Student: The target is a short-chain dehydrogenase from Bacilli.
Target sequence: MMACVHDFGIIDDFTSQKNYEDYTPEKYHCISVDDDIISSLNQNLSIMKTYFHTVKNQKYGLAYCGITIIPPESLAIFYETVTSSKFFRKSDELNELASKIVQAAAEQKYMIHYGV
Starting binder, a nanobody: QVQLVESGGGLVQAGGSLRLACIASGRLDSTWFMAWFRQAPGKEREFVAAIMWSDDDAYYGESVKGRFTISRDNAKNTVYLQMNRLKPEDTAVYFCAAKDFKTLSSSTGSSKNFWGQGTQVTVSS

Folding the sequences together gives this model.
Amino acid sequence: MMACVHDFGIIDDFTSQKNYEDYTPEKYHCISVDDDIISSLNQNLSIMKTYFHTVKNQKYGLAYCGITIIPPESLAIFYETVTSSKFFRKSDELNELASKIVQAAAEQKYMIHYGV
Amino acid sequence: QVQLVESGGGLVQAGGSLRLACIASGRLDSTWFMAWFRQAPGKEREFVAAIMWSDDDAYYGESVKGRFTISRDNAKNTVYLQMNRLKPEDTAVYFCAAKDFKTLSSSTGSSKNFWGQGTQVTVSS
Repeated sequence: MMACVHDFGIIDDFTSQKNYEDYTPEKYHCISVDDDIISSLNQNLSIMKTYFHTVKNQKYGLAYCGITIIPPESLAIFYETVTSSKFFRKSDELNELASKIVQAAAEQKYMIHYGV
Repeated sequence: QVQLVESGGGLVQAGGSLRLACIASGRLDSTWFMAWFRQAPGKEREFVAAIMWSDDDAYYGESVKGRFTISRDNAKNTVYLQMNRLKPEDTAVYFCAAKDFKTLSSSTGSSKNFWGQGTQVTVSS
């Protein structure tokens, strides 16, 4: 299986007027999670409010091949989905993701996701 | 409202240990978490550790994983940070924070971190 990854980071300087288009995972201190792990969560994430590229484009769940903006109000659902996974206790990647989610929540920040 | 008071900071030699405490006054429910952050002079605030109030799930920043342990005593509304094998790079002001995860899921809810005033940790080489 080819390891395609999703990147998840935190936006320190979020603005509602920006169209998030550039692939800059290092700017957001992203961590990577294998696509097969994220795919196992997608059904449960389908109820999580998100935005694709800009807060003017409200969606649900993660963009498979694009950029997802995850608002602070969605971080609780995101955290519960990640930590309820049967793989959570065995996956360093899901632990890192849960850590990012808690960090974003503590700082009241948006997260950014880059699909495969 | 929640008020947080940190204690336990000080000067310690590299390789030593310190234990920080953060005492909360106010209501903390099962949906809350508490976290430690640190800030060294001229650097951005860095996530150190967090613990969920209900289920002992703990999360650590990469630079402290394996050396620091976060724990809680719900009866005392207190969170501890046990810091072992301290390095000069751990020198910083350490801040405690608390937040109700549940209010983040509400689009109408006010979501505020509560922060302590910080406690200085200095690790000499």
No binding has been measured here: the structures and the outcomes alike are computed predictions. In the first trial, the starting design takes two mutations together, Y59D in CDR2 and F101I in CDR3. How would the pair change the binder's engagement with the target?

Tutor: It is predicted to weaken engagement severely, so the starting design remains the best design so far. There, the binder's Tyr59 hydrogen-bonds to the target's Tyr79 and lies against Tyr79, Ala98, Ser99 and Val102. The binder's Phe101 rests on Leu75, Ala76, Tyr79, Val102 and Ala105. With both changed, the model finds no placement it trusts. Putting a charged Asp among mostly greasy neighbours probably hurts, but the trial can't separate the two mutations.

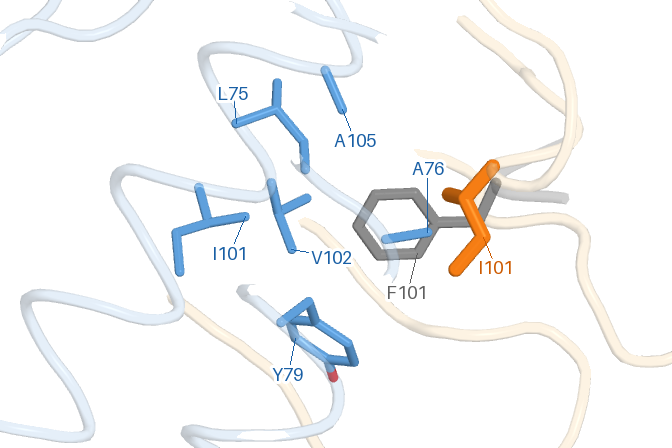
F101I laid onto the earlier design's pose, with the old side chain gray, the new one orange and target residues Leu75, Ala76, Tyr79, Ile101, Val102 and Ala105 blue. Only one of the repeated predictions is pictured each time, with dashes for its possible hydrogen bonds; only those that persist from model to model count as bonds in the text.

Student: Next, the best design so far takes M52V in CDR2 and G109T in CDR3. Does this pair favour binding or disfavour it?

Tutor: The prediction is that it favours it, by a plain margin, so both mutations are carried forward. Met52 touches the target's Tyr79, and so does the smaller Val52. Residue 109 has no lasting contact with the target before or after. Elsewhere, the binder's Asp55 gains a hydrogen bond to Tyr79 and its Ser106 gains one to Tyr110, while Phe101 loses Leu75 and Val102. The new hydrogen bonds may contribute, but neither mutation can claim the credit alone.

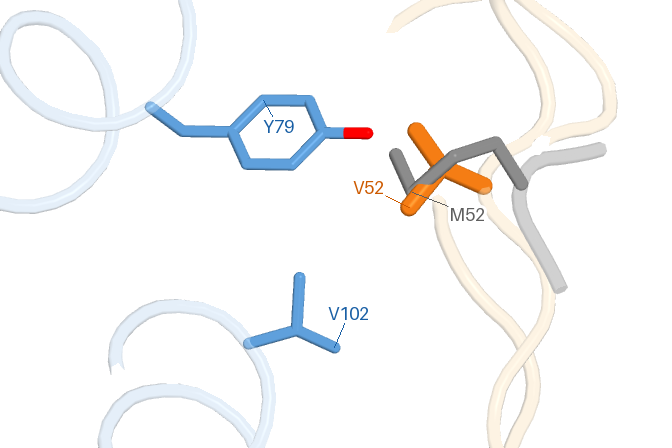
M52V beside target residues Tyr79 and Val102.

Student: Now A50Y, also in CDR2, on the design with Val52 and Thr109. With this variant, does the binder become less sticky toward the target?

Tutor: Yes, much less sticky, according to the prediction. The mutation is dropped. Ala50 makes only a slight contact with the target's Val102, and with Tyr in its place the model no longer settles on a trustworthy pose. The likely problem is size: a bulky ring replaces a very small side chain.

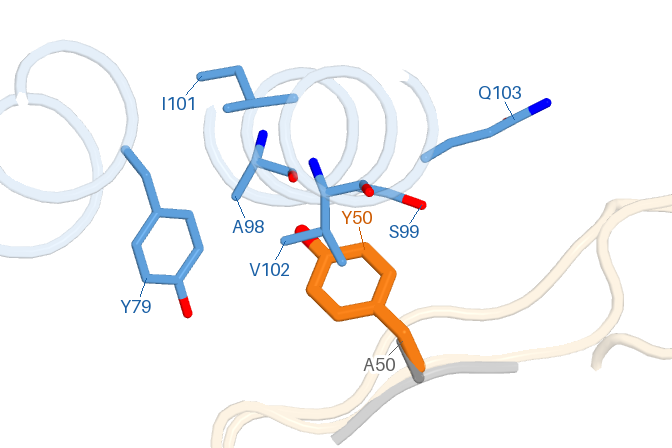
A50Y laid onto the earlier design's pose, near target residues Tyr79, Ala98, Ser99, Ile101, Val102 and Gln103.

Student: Back to CDR3, with F101Y alone. Does this variant hold on to the target more tightly?

Tutor: Seemingly not; its predicted grip stays about the same, and Phe101 is kept. Phe101 touches the target's Ala76, Tyr79 and Ala105. Tyr101 keeps only Ala76 but gains a hydrogen bond to Glu80. The binder's Trp32 moves onto Leu75, Ala76 and Tyr79, while Asp55 loses its hydrogen bond to Tyr79. Gains and losses may roughly cancel.

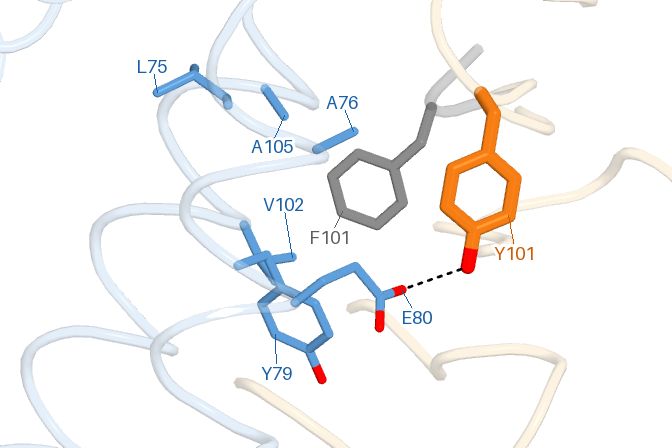
F101Y with target residues Leu75, Ala76, Tyr79, Glu80, Val102 and Ala105.

Student: N113Y comes next, near the end of CDR3. Does it improve or worsen binding to the target?

Tutor: It worsens it, and by a wide margin in the predictions, so Asn113 stays. In the best design so far, the Asn113 side chain hydrogen-bonds to the backbone of the target's Ala106. The Tyr variant has no reliable predicted pose. Tyr is polar too, so its greater bulk is the likelier culprit.

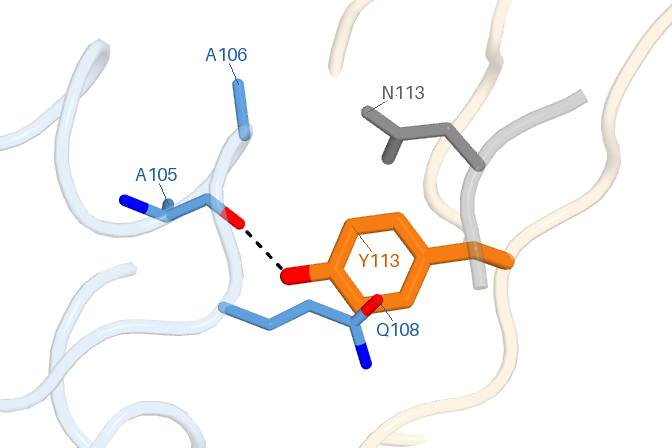
N113Y near target residues Ala105, Ala106 and Gln108.

Student: Consider T108I, again in CDR3. Is it harmful or helpful?

Tutor: Neither, apparently: the predicted outcome is about level, and the mutation is not adopted. Residue 108 has no lasting contact with the target in either form. Around it, the binder's Arg45 gains a salt bridge with Glu107, and Phe33 reaches Val102. Against that, the hydrogen bonds from Ser106 to Tyr110, Ser111 to Gln108 and Asn113 to the Ala106 backbone disappear. Those shifts may offset one another.

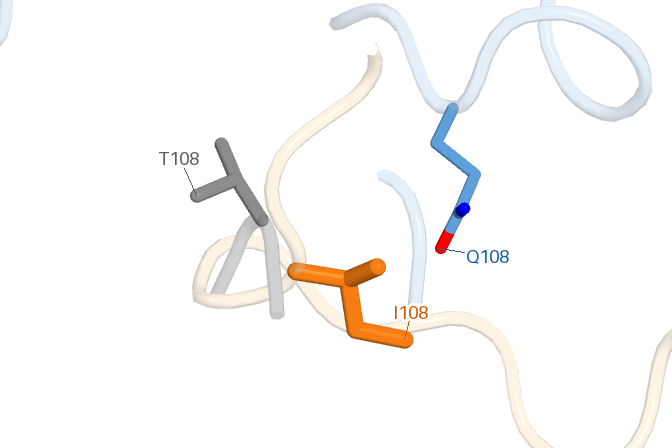
T108I near target residue Gln108.

Student: Two mutations together now: V52E in CDR2 and F101Y in CDR3. How would they change the binder's engagement with the target?

Tutor: They are predicted to weaken it greatly, so neither is kept. Val52 touches the target's Tyr79 and Phe101 touches Ala76, Tyr79 and Ala105, but the double variant has no dependable pose. F101Y alone came out about level, so suspicion falls on V52E. A negative charge is probably a poor replacement for a greasy side chain against that aromatic ring.

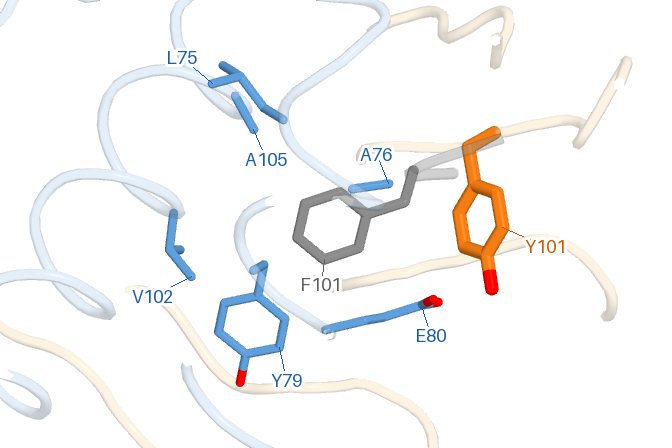
F101Y, one of the two mutations, with target residues Leu75, Ala76, Tyr79, Glu80, Val102 and Ala105.

Student: What about V52F in CDR2 with S106P in CDR3? Does the pair favour binding or disfavour it?

Tutor: It strongly disfavours it, on the computed ranking, and the best design so far is unchanged. Phe52 keeps the contact with the target's Tyr79 and adds Val102. Ser106, however, had hydrogen bonds to Glu73 and Tyr110, and Pro106 has no lasting contact. The binder's Asp55 also loses its hydrogen bond to Tyr79, and Asp57 its salt bridge with Arg89. Losing so many polar contacts may explain the drop, though which mutation is to blame stays open.

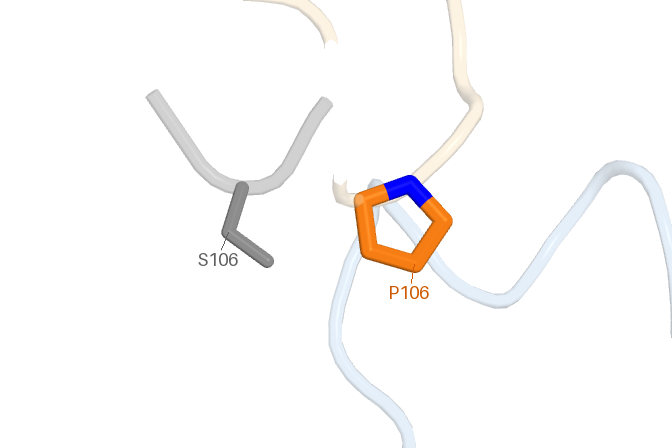
S106P, with the old binder laid onto the new pose and no target residue close enough to be drawn.

Student: Asp57 in CDR2 has that salt bridge with the target's Arg89, and here the mutation is D57N. Does the binder become less sticky toward the target?

Tutor: No, it is predicted to become plainly stickier, and D57N is carried forward. That is surprising, because the salt bridge is gone and Asn57 only grazes Tyr79, Thr83 and Phe88. Elsewhere, the binder's Phe33 reaches Val102, Arg45 forms a salt bridge with Glu107, and Asp55 now also lies against Tyr79. These gains may outweigh the loss, but the contacts alone don't settle it.

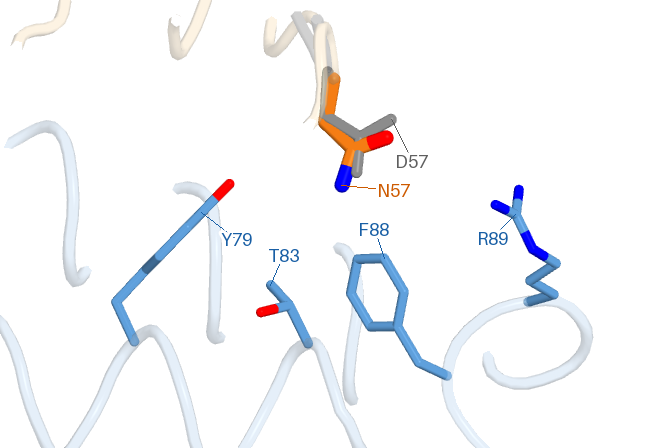
D57N with target residues Tyr79, Thr83, Phe88 and Arg89.

Student: With Asn57 now in place, try L104Y in CDR3. Does this variant hold on to the target more tightly?

Tutor: Seemingly not; the modelled grip stays similar, and Leu104 is retained. The binder settles differently on the target. Leu104 touches Pro72, Ala105 and Gln108, whereas Tyr104 touches Ala76. The binder's Trp32 gains Leu75, Ala76 and Tyr79, but the salt bridge between Arg45 and Glu107 is lost, as are Asp55's packing against Tyr79 and Phe101's contact with Leu75. One set of contacts seems to replace another of similar worth.

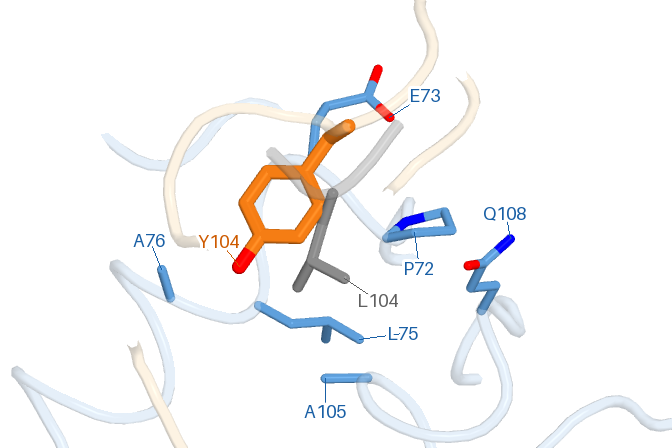
L104Y with target residues Pro72, Glu73, Leu75, Ala76, Ala105 and Gln108.

Student: Next is a pair, Y59W in CDR2 and K99H in CDR3. Does it improve or worsen binding to the target?

Tutor: It worsens it considerably, the predictions say, and both are discarded. Trp59 still lies against the target's Tyr79, Ala98, Ser99 and Val102, but the hydrogen bond to Tyr79 is missing. At 99, Lys touches Gln108 and His touches Ala106 instead. The lost hydrogen bond is a plausible cause, but K99H was never tried alone.

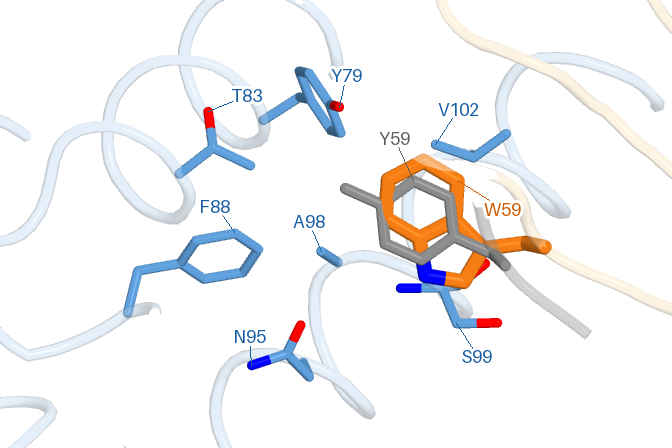
Y59W with target residues Tyr79, Thr83, Phe88, Asn95, Ala98, Ser99 and Val102.

Student: S111V, in CDR3, is a single mutation. Is it harmful or helpful?

Tutor: Neither, apparently; it is predicted to perform about as well as the best design so far, and Ser111 is kept. Both Ser and Val make only a fleeting contact with the target's Gln108. With so little contact at stake, a change of polarity here probably matters little.

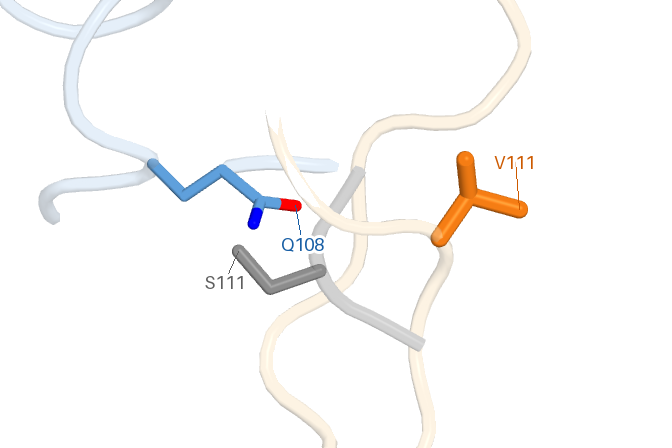
S111V near target residue Gln108.

Student: CDR2 changes twice in the next trial, with V52W and Y59F. How would this pair change the binder's engagement with the target?

Tutor: It is expected to weaken it sharply, so Val52 and Tyr59 remain. Trp52 touches the target's Tyr79 and even adds a hydrogen bond to it. Phe59 keeps all of Tyr59's packing and gains Phe88, but lacks the hydroxyl and so loses the hydrogen bond to Tyr79. Asp55 loses its contacts with Tyr79 too. More greasy contact evidently doesn't make up for the rest, though the two mutations can't be separated.

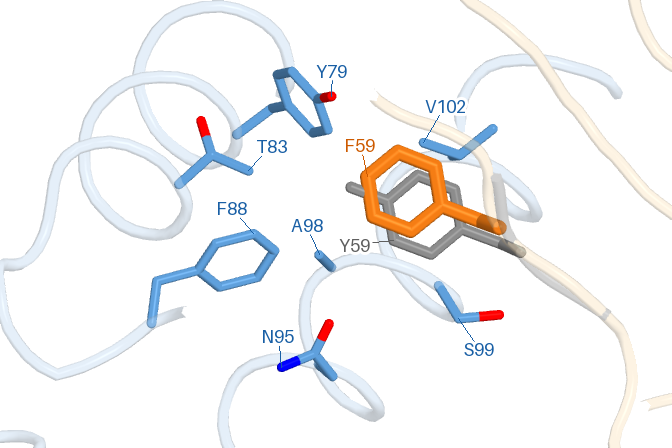
Y59F with target residues Tyr79, Thr83, Phe88, Asn95, Ala98, Ser99 and Val102.

Student: Now F33L in CDR1 and N113F in CDR3. Does the pair favour binding or disfavour it?

Tutor: It disfavours it heavily, by prediction, and neither is adopted. Phe33 rests on the target's Val102, Ala105 and Ala106, while Asn113 lightly meets Ala106 and Glu107. The double variant yields no pose worth trusting. Since N113Y failed by itself, another large ring at 113 is a reasonable suspect, which leaves the effect of F33L unknown.

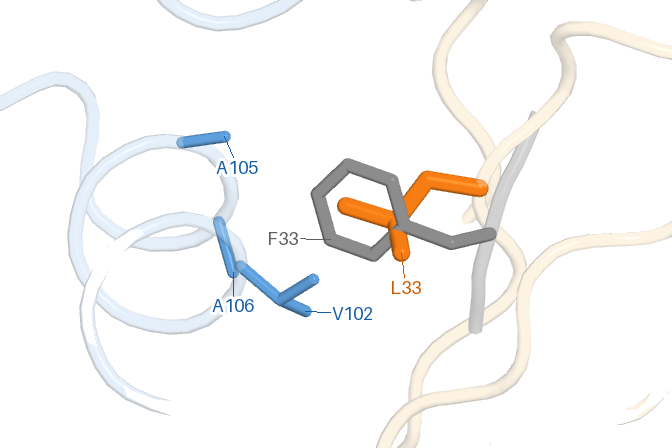
F33L with target residues Val102, Ala105 and Ala106.

Student: S106P returns, this time with W53L in CDR2. Does the binder become less sticky toward the target?

Tutor: No, the prediction makes it plainly stickier, and both mutations are carried forward. Residue 53 has no lasting contact with the target in either form. Ser106 made a backbone hydrogen bond to Glu73 and touched Tyr110; Pro106 lies against Glu73. The binder also sits differently: Trp32 now covers Leu75, Ala76 and Tyr79, while Arg45 loses its salt bridge with Glu107. The new aromatic contact may help, but the credit is shared. Pro106 is evidently not ruinous in itself, which makes V52F the likelier fault in the earlier pair.

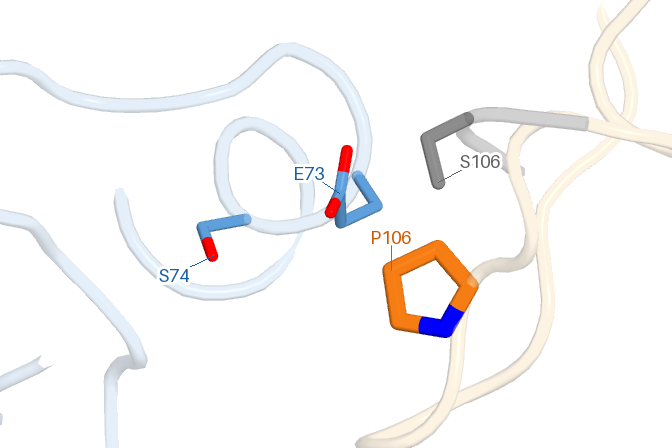
S106P, with the old binder laid onto the new pose, near target residues Glu73 and Ser74.

Student: On that updated design, D55G in CDR2 is a single mutation. Does the variant hold on to the target more tightly?

Tutor: Seemingly not; its grip is predicted to loosen badly, so Asp55 stays. Asp55 hydrogen-bonds to the target's Tyr79. Gly has no side chain to do this, and it makes no lasting contact. Asn113 picks up a hydrogen bond to Gln108, which evidently doesn't compensate. Losing the bond to Tyr79 is the likely reason.

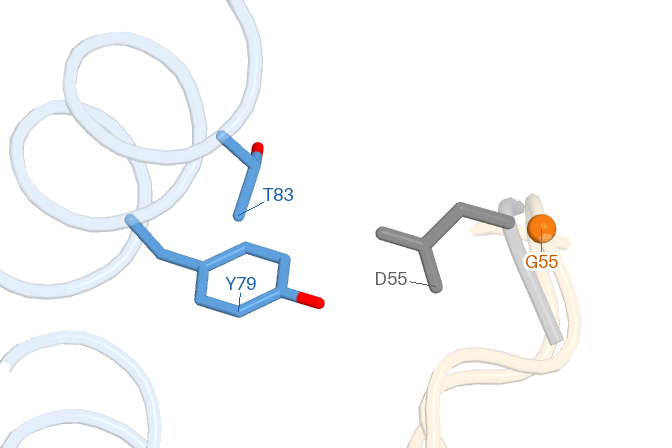
D55G with target residues Tyr79 and Thr83.

Student: And F33Y in CDR1 with L104F in CDR3? Does the pair improve or worsen binding to the target?

Tutor: It worsens it a great deal in the predictions, and neither is kept. Tyr33 gains a hydrogen bond to the backbone of the target's Ala106 and still touches that residue, but loses Val102 and Ala105. Residue 104 has no lasting contact before or after. Adding a polar group where Phe33 met greasy side chains may be the trouble, though L104F isn't ruled out.

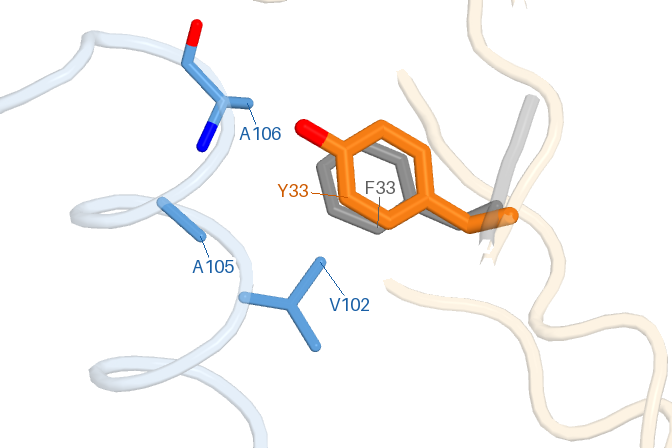
F33Y with target residues Val102, Ala105 and Ala106.

Student: So which design finishes as the overall best?

Tutor: The one carrying M52V, G109T, D57N, W53L and S106P. It is predicted to be far better than the starting design.
Final design: QVQLVESGGGLVQAGGSLRLACIASGRLDSTWFMAWFRQAPGKEREFVAAIVLSDDNAYYGESVKGRFTISRDNAKNTVYLQMNRLKPEDTAVYFCAAKDFKTLSPSTTSSKNFWGQGTQVTVSS

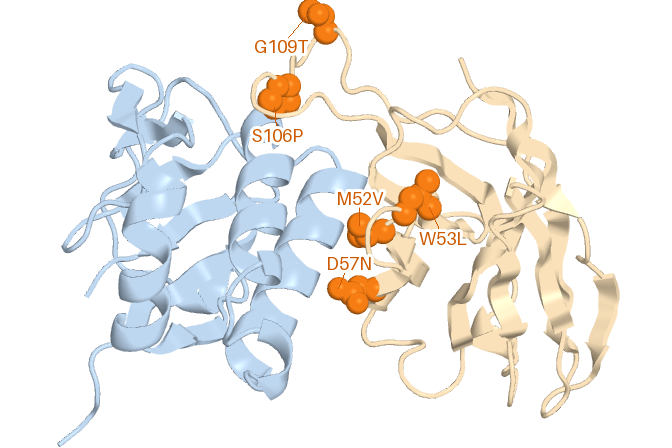
The whole final complex, with the target pale blue, the binder pale orange and the side chains that differ from the start shown as orange spheres.

Student: What does this target want from a binder, then?

Tutor: The predictions favour a greasy, aromatic surface against the target's Leu75, Ala76, Tyr79, Val102, Ala105 and Ala106, with a few well-placed polar groups. Phe33 and Trp32 supply much of that surface. Both replacements for Phe33 sat in losing pairs, so keeping Phe is the safer choice. Position 101 accepts Phe or Tyr about equally.

Tyr79 is the centre of the polar contacts. Asp55 should stay, as its loss alone was costly. Tyr59 offers both packing and a hydrogen bond; Asp, Trp and Phe there all fared badly, but always alongside another mutation. Asn113 suits its place near Ala106, where large rings are best avoided.

Keep position 50 small. At 52, a modest greasy side chain such as Val looks best, since Glu, Phe and Trp all appeared in losing pairs. At 57, neutral Asn is preferred to Asp, despite the lost salt bridge. Pro106 is worth keeping beside Leu53, though its own share of the gain is unknown. Positions 108 and 111 look tolerant, and 104 accepts Tyr, so changes there promise little.